# Substitutions in a minibinder against a CheY-like receiver domain

The target is a response regulator receiver domain protein (CheY-like) from Alphaproteobacteria.

Target sequence: MSRTPRNNAAQHALGHVLVVEDDVILSLAIEAELLDAGARQVEICHTTDAALAALRRTRPDVIVLDVHLADRDDGWAIAELVSSVGPQPPQIIFSTGAPERIPPQVAELGAILEKPYDPRDLVRAIRTPARRGLLARLRKAAG

Starting binder: MARRLSAAARRRRFEREFPRFRRYAKNQTPRIAFRVLRRLVEYTGVSERQAREARFELFRPLARQ

Structure prediction before any mutation:
């Protein structure tokens, strides 16, 4: 029996990342960093409607979600939708310039990265499993 | 649905984003900068000639103003 890469390949599986972001350069920078970090696929949606269409076609492993998109101001509803579907909901990363505008119960669904951030911090957030409520502690401390 | 963009409209989209890309690229490795530029070219639909000129200009030594 030879050593096979089946176990080692799983260590870098960012998998399929859906990026919902209307800023063209930021979305492309996030894509580049995710692919460099080993994402299997990155799909960019610049509108809430495009994100919803993508979610009807695929089940991403990670969603990077800007909740303040120009087409609708209820983009955070995507987080509620995907977190309630199936036994393996995607990991959610909120990418926002106004984290305080996310409803508290929605903010609990994922990690929050406040703009401006380095896309490498996004990769780090995806690769850091939930640290036994680290995100809840951070939100509690803030308020 | 958006209408088909003319070559001039595609160029204007690229020219709008290119200064922002250049600001971003200043602090990136060449590999990342080239990858983002390639994707920007695809997103805007500019010609391969314009894309080649942009890559050359991005990494051309700034010997003059």
């Amino acid at each position: 029996m030879s050593r096979t890469p089946r176990n080692n390949a799983a260590q870098h599986a960012l998998g399929h990342v859906l990026v919902v972001e209307d800023d063209v350069i930021l979305s492309l920078a996030i894509e580049a960093e995710l692919l460099d970090a080993g994402a299997r696929q990155v799909e960019i949606c610049h509108t809430t409607d495009a994100a919803l269409a993508a979610l009807r076609r695929t089940r991403p492993d990670v969603i990077v979600l800007d909740v303040h998109l120009a087409d609708r101001d209820d983009g955070w509803a995507i987080a509620e939708l995907v977190s309630s579907v199936g036994p393996q909901p995607p990991q959610i990363i909120f990418s926002t310039g106004a984290p305080e505008r996310i409803p508290p119960q929605v903010a609990e669904l994922g990690a929050i990265l406040e703009k401006p951030y380095d896309p490498r911090d996004l990769v780090r957030a995806i690769r850091t499993p939930a640290r036994r409520g680290l995100l809840a502690r951070l939100r509690k401390a803030a308020g | 649905m958006a209408r088909r963009l003319s070559a001039a409209a595609r160029r204007r989209r690229f020219e709008r984003e290119f200064p922002r890309f250049r600001r971003y690229a200043k602090n990136q490795t060449p590999r990342i900068a080239f990858r983002v530029l390639r994707r920007l070219v695809e997103y805007t639909g500019v010609s391969e000639r314009q894309a080649r000129e942009a890559r050359f200009e991005l990494f051309r030594p700034l010997a003059r103003q």

All structures and changes in binding described here are computed predictions, not measurements.

## R31Q/L40M

Is R31Q/L40M favourable or unfavourable for binding? Unfavourable, the prediction says, so the starting design stays. Binder R31 forms a salt bridge with target D36, and binder L40 packs against target I25 and L28. The mutant has no reliable docked position. Losing the charge or reshaping the hydrophobic contact could each be responsible.

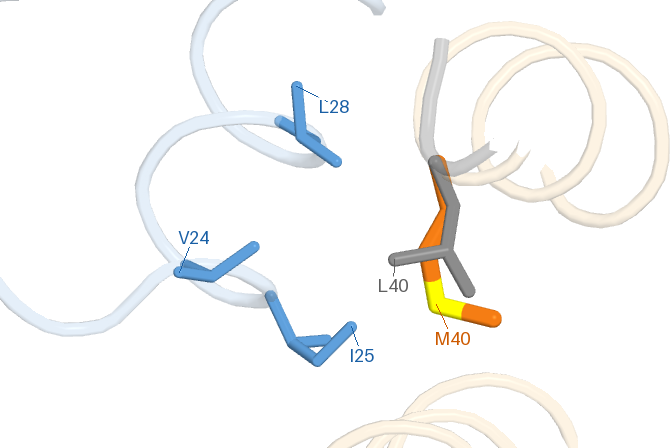
L40M beside target V24, I25 and L28, with the old side chain in gray, the new one in orange and target residues in blue. Only one of the repeated predictions is pictured each time, with dashes for its possible hydrogen bonds; the text goes by what most predictions agree on, which may be fewer bonds.

## Q28M/R31K

How would a binder carrying Q28M/R31K fare against the starting design? Likely far better, and both substitutions are carried forward. Lysine preserves the salt bridge to target D36, while the new loop methionine grazes target A29, where glutamine had no lasting contact. Binder I32 gains target E33, and binder Y24 loses target A29. These modest shifts do not clearly explain so large a gain.

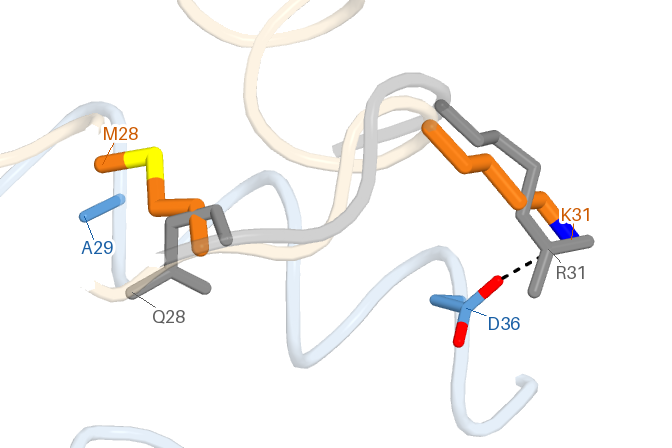
R31K and Q28M with target A29 and D36.

## F21V/V36S

Does F21V/V36S damage binding? It does; predicted binding suffers badly. Binder F21 lightly touches target I25, binder V36 rests on target L28, and the mutant cannot be placed with confidence. A smaller side chain in one helix and a polar one in the other probably cover this hydrophobic patch poorly.

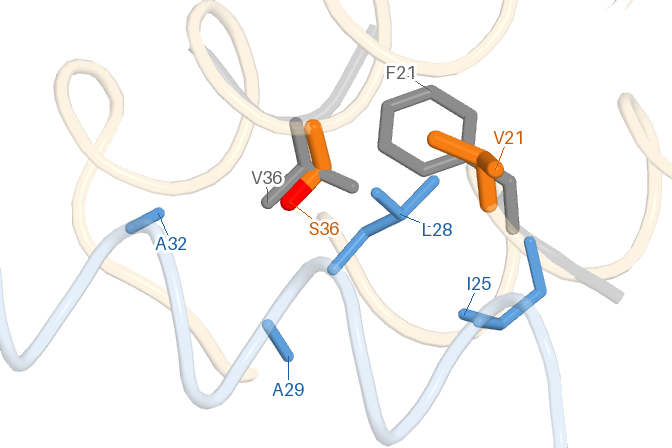
V36S and F21V, laid onto the earlier design's pose, with target I25, L28, A29 and A32.

## M1S/R20K

Should M1S/R20K be kept or cut? Keep; predicted binding improves, making this the best design so far. Binder position 1 has no stable target contact before or after. At position 20, in the first helix, lysine reproduces arginine's salt bridge to target D23 and its packing on target I25. The contacts leave the gain unexplained.

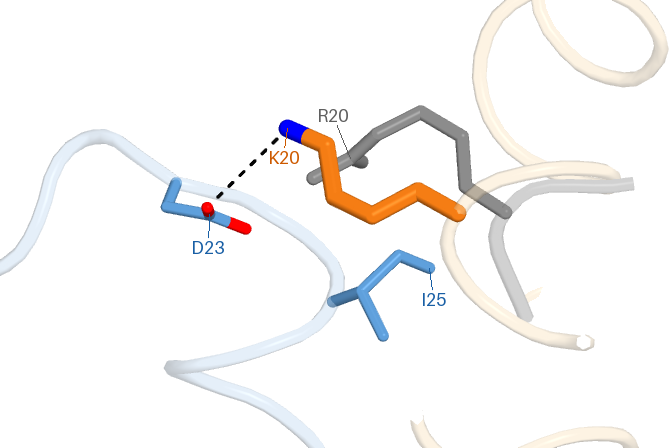
R20K with target D23 and I25.

## K31L/L40A

Is K31L/L40A favourable for binding? It is predicted to be strongly unfavourable, with no dependable bound arrangement. Leucine cannot replace the salt bridge from binder K31 to target D36, and alanine has little of binder L40's reach toward target I25 and L28. Either loss could matter.

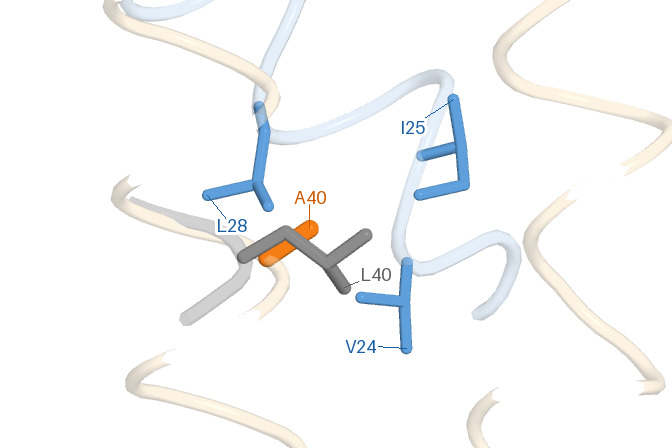
L40A with target V24, I25 and L28.

## F21L/T29R

How would F21L/T29R compare with the best design so far? Likely better, and both substitutions are adopted. Leucine packs on target I25, as phenylalanine did. Binder T29, in the loop between the helices, has no persistent contact, whereas arginine forms salt bridges with target E33 and D36. Pairing with these acids plausibly outweighs the nearby positive charge of target R120, though the leucine may also contribute.

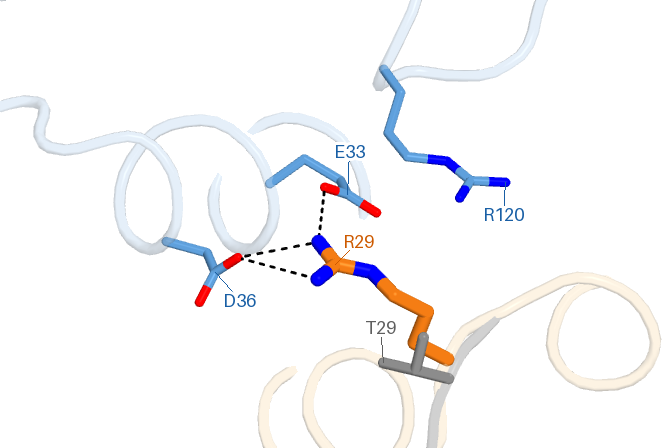
T29R with target E33, D36 and R120.

## N27I/V36L

Does N27I/V36L harm binding? It does, and the predicted loss is large. Binder N27 only brushes target R120, while isoleucine hydrogen-bonds to it through the backbone and packs on target D118. Leucine keeps binder V36's contacts with target L28 and A29. Binder M28 settles against target A29, but binder E17 leaves target V24. Extra bulk may shift the binder, so added contacts need not mean a better fit.

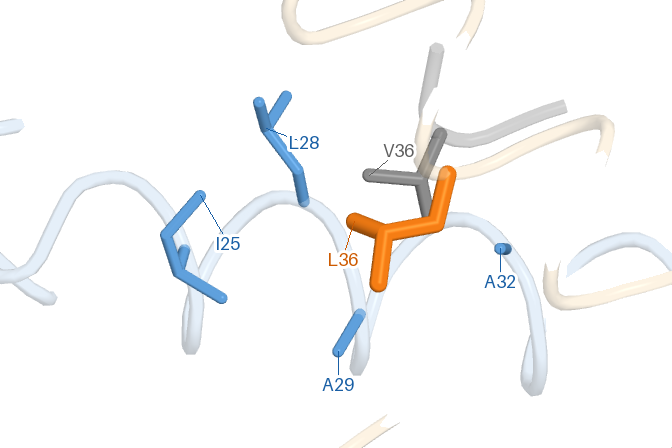
V36L with target I25, L28, A29 and A32.

## A2P/N27G

Is A2P/N27G one to keep or cut? Indifferent; predicted binding is flat, and the best design so far stands. Binder position 2 has no regular target contact with either residue, and glycine skims target R120 much as asparagine does. Neither original side chain seems essential.

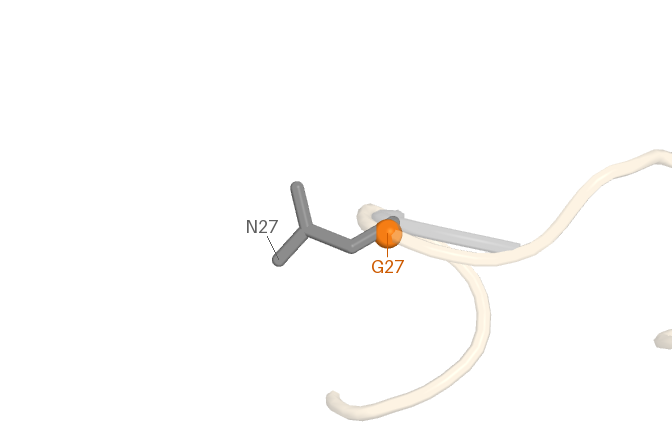
N27G, with no target residue close enough to be drawn.

## R4G/R22L

Is R4G/R22L favourable or unfavourable? Neither; it looks neutral in the prediction and is not adopted. Binder positions 4 and 22 make no sustained target contact before or after, which probably explains why their charges are dispensable. Binder E17 comes near the like-charged target D23 without an evident net cost.

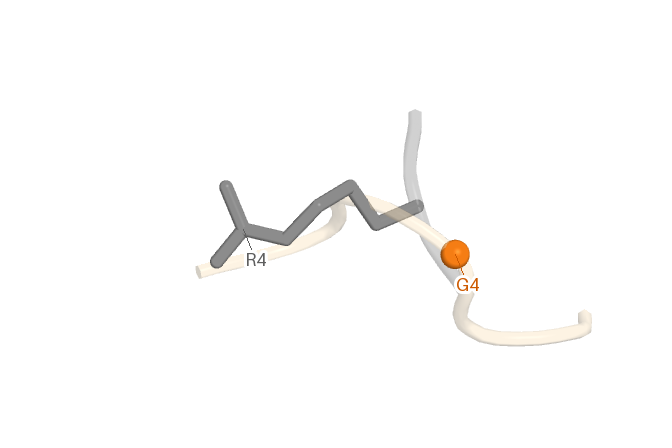
R4G, with no target residue close enough to be drawn.

## L21I/L40I

How would the binder fare with L21I/L40I? Likely far worse than the best design so far. Both isoleucines retain the leucines' partners: target I25 for position 21, and target I25 and L28 for position 40. However, binder E17 loses target V24 and I25, and binder K20 loses its salt bridge to target D23. New packing of binder M28 on target A29 and binder R29 on target R120 does not compensate. Branching nearer the backbone may change how the helices sit.

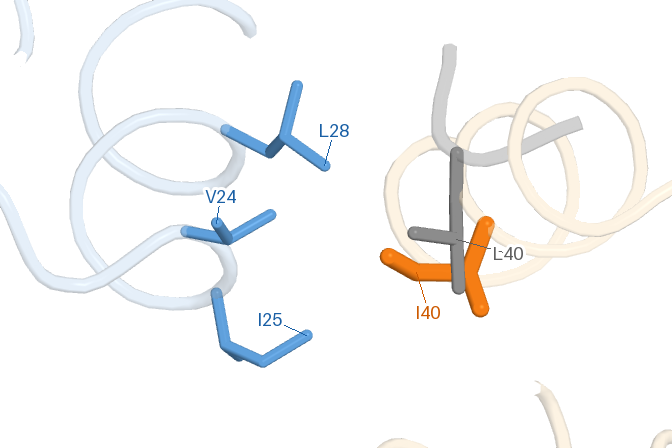
L40I with target V24, I25 and L28.

## K20R/L21F

Does K20R/L21F weaken binding? It does, according to the prediction. Both binder positions revert to their starting residues and still pack on target I25, with arginine keeping the salt bridge to target D23. Binder E17, though, loses target I25. This suggests that at least one of the smaller residues, K20 or L21, fits better here.

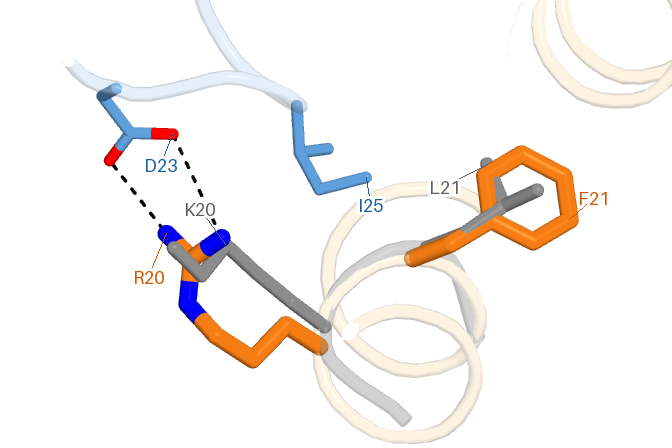
K20R and L21F with target D23 and I25.

## L21Y/L40I

Should L21Y/L40I be kept or cut? Cut; predicted binding worsens sharply. Tyrosine makes only glancing contact with target I25, where binder L21 packs properly, and isoleucine at position 40 holds target I25 but loses L28. Binder E17 also leaves target I25, and binder K20's salt bridge to target D23 breaks. The pair appears to fit the hydrophobic patch poorly.

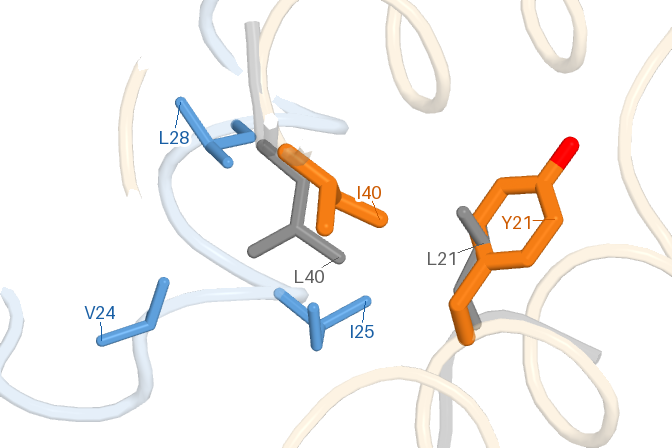
L40I and L21Y with target V24, I25 and L28.

## E17Q/L40I

Is E17Q/L40I favourable for binding? No, it is predicted to be unfavourable. Glutamine keeps binder E17's contact with target V24 but not I25. Isoleucine again stays on target I25 and loses L28, and binder I32 comes away from target D36. The recurrence of L40I in poorer mutants casts suspicion on it, although it is never tested alone.

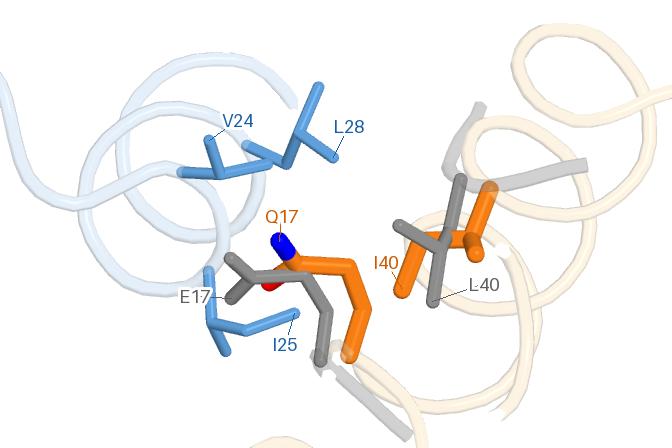
L40I and E17Q with target V24, I25 and L28.

## V36I/L40K

How would V36I/L40K do against the best design so far? Likely far worse, and no convincing complex emerges. Binder V36 lies against target L28 and A29, and binder L40 against target I25 and L28. Lysine would bring a charge into this nonpolar area, a plausible penalty, while isoleucine may crowd it.

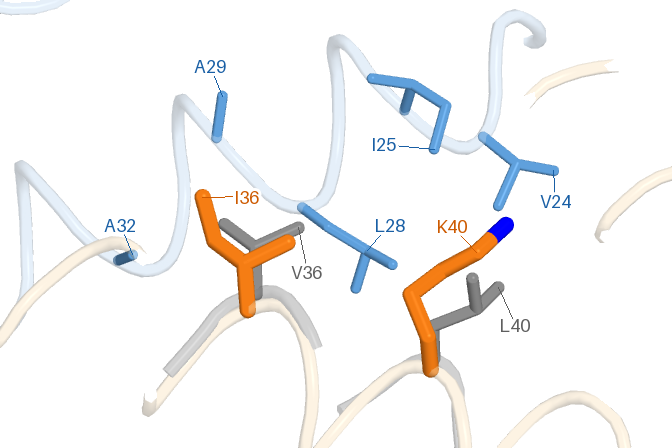
V36I and L40K with target V24, I25, L28, A29 and A32.

## R39H/L40H

Does R39H/L40H damage binding? It does, severely in the prediction, and the binder's placement becomes uncertain. Binder R39 lies along target L28 and E31 and forms a salt bridge with the latter. Histidine is shorter and mostly uncharged, so it probably cannot do both jobs. It is also a polar replacement for binder L40 against target I25 and L28.

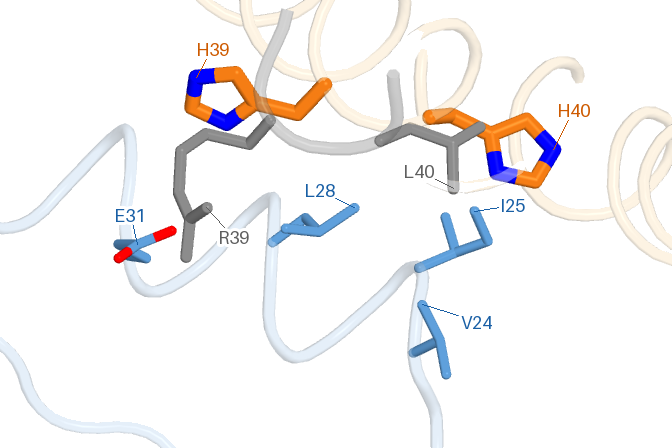
R39H and L40H with target V24, I25, L28 and E31.

## E17V/Y24L

Is E17V/Y24L worth keeping? Cut it; predicted binding worsens. Valine retains binder E17's contact with target I25 but loses V24. Binder Y24 packs on target I25 and L26, whereas leucine scarcely reaches I25. Reduced coverage by the first helix may explain the decline, but the two effects cannot be separated.

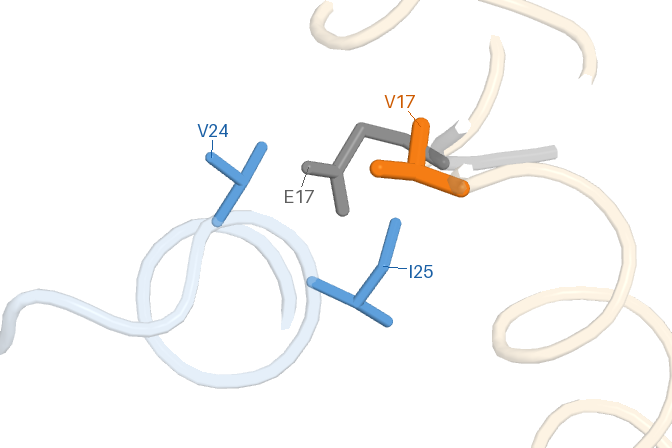
E17V with target V24 and I25.

## L21Y/R39E

Is L21Y/R39E favourable or unfavourable? Strongly unfavourable, as modelled. This time tyrosine packs on target I25, as leucine does. Glutamate at binder position 39 still touches target L28, but replaces the salt bridge to target E31 with a like-charge encounter. Binder R35 also loses its hydrogen bond to the backbone of target A32. Repulsion is a likely cause, though tyrosine may share responsibility.

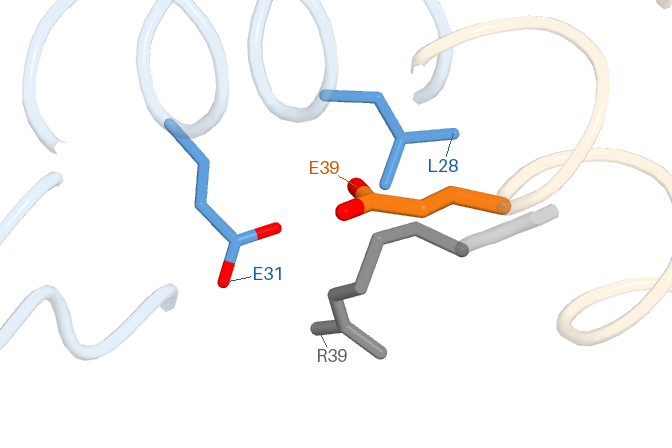
R39E with target L28 and E31.

## R35K/Y43S

How would a binder with R35K/Y43S fare? Likely far worse than the best design so far. Lysine stays on target A32 but trades arginine's hydrogen bond to that backbone for a salt bridge with target D36. Serine loses binder Y43's packing on target V24.

Elsewhere, binder K20, I32 and L40 lose their respective links to target D23, D36 and L28, while binder Y24, M28 and R29 gain packing on target D23, A29 and R120. Such widespread change suggests that the second helix has lost a support.

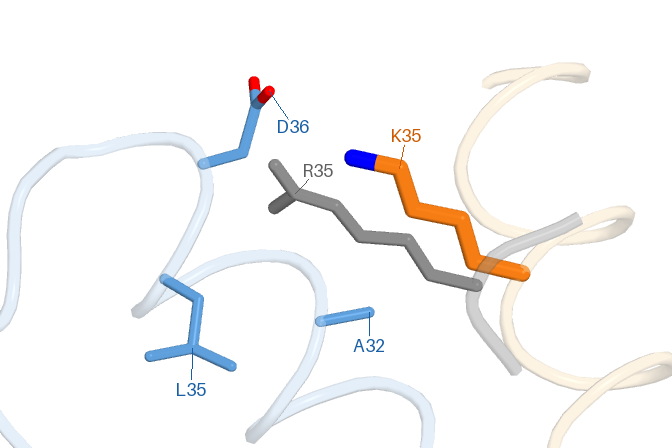
R35K with target A32, L35 and D36.

## Y24V/N27W

Does Y24V/N27W damage binding? It doesn't; predicted binding is stable, though the mutant is not adopted. Valine reduces binder Y24's packing on target I25 and L26 to a faint touch on I25. Tryptophan loses binder N27's slight contact with target R120, and binder K20's salt bridge to target D23 disappears. The contacts do not explain this tolerance, but the tyrosine seems less important than its packing implies.

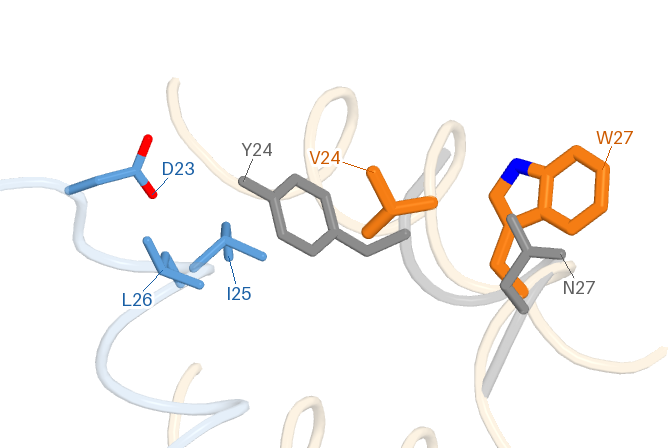
Y24V and N27W with target D23, I25 and L26.

## The resulting design

The overall best carries M1S/R20K/F21L/Q28M/T29R/R31K. It is predicted to bind far better than the starting design, with a confidently modelled interface.

Final binder: SARRLSAAARRRRFEREFPKLRRYAKNMRPKIAFRVLRRLVEYTGVSERQAREARFELFRPLARQ

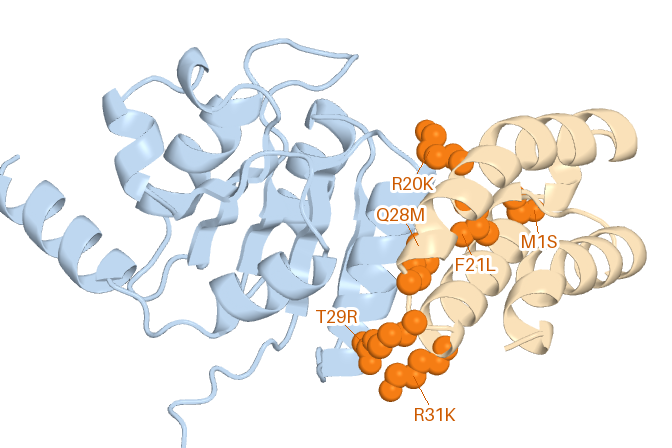
The whole final complex, with the target in pale blue, the binder in pale orange and side chains that differ from the start as orange spheres.

## What this target wants from a binder

The predictions favor closely fitted nonpolar side chains over target V24, I25, L28 and A29. In the binder, that means leucine at 21 and 40, valine at 36 and tyrosine at 43, with E17 also lying against target V24 and I25. Every mutant that alters position 36 or 40 is predicted to bind worse, even with conservative replacements, although each also carries another substitution.

Around this patch, the predictions favor positive charges facing the target's acids: binder K20 at target D23, binder R39 at target E31, binder R29 at target E33 and D36, and binder K31 at target D36. Binder I32 and R35 cover target A32, with the arginine also bonding to its backbone. Binder M28 arrives with the largest predicted gain, but its own role is unresolved.

The changes to avoid, on these predictions, are polar, smaller or differently branched residues at binder positions 36 and 40, extra bulk at 21 or 36, loss of the ring at 43, and removal or reversal of the charge at 31 or 39. Binder positions 2, 4 and 22 appear to offer room for variation, as do 24 and 27 with some replacements.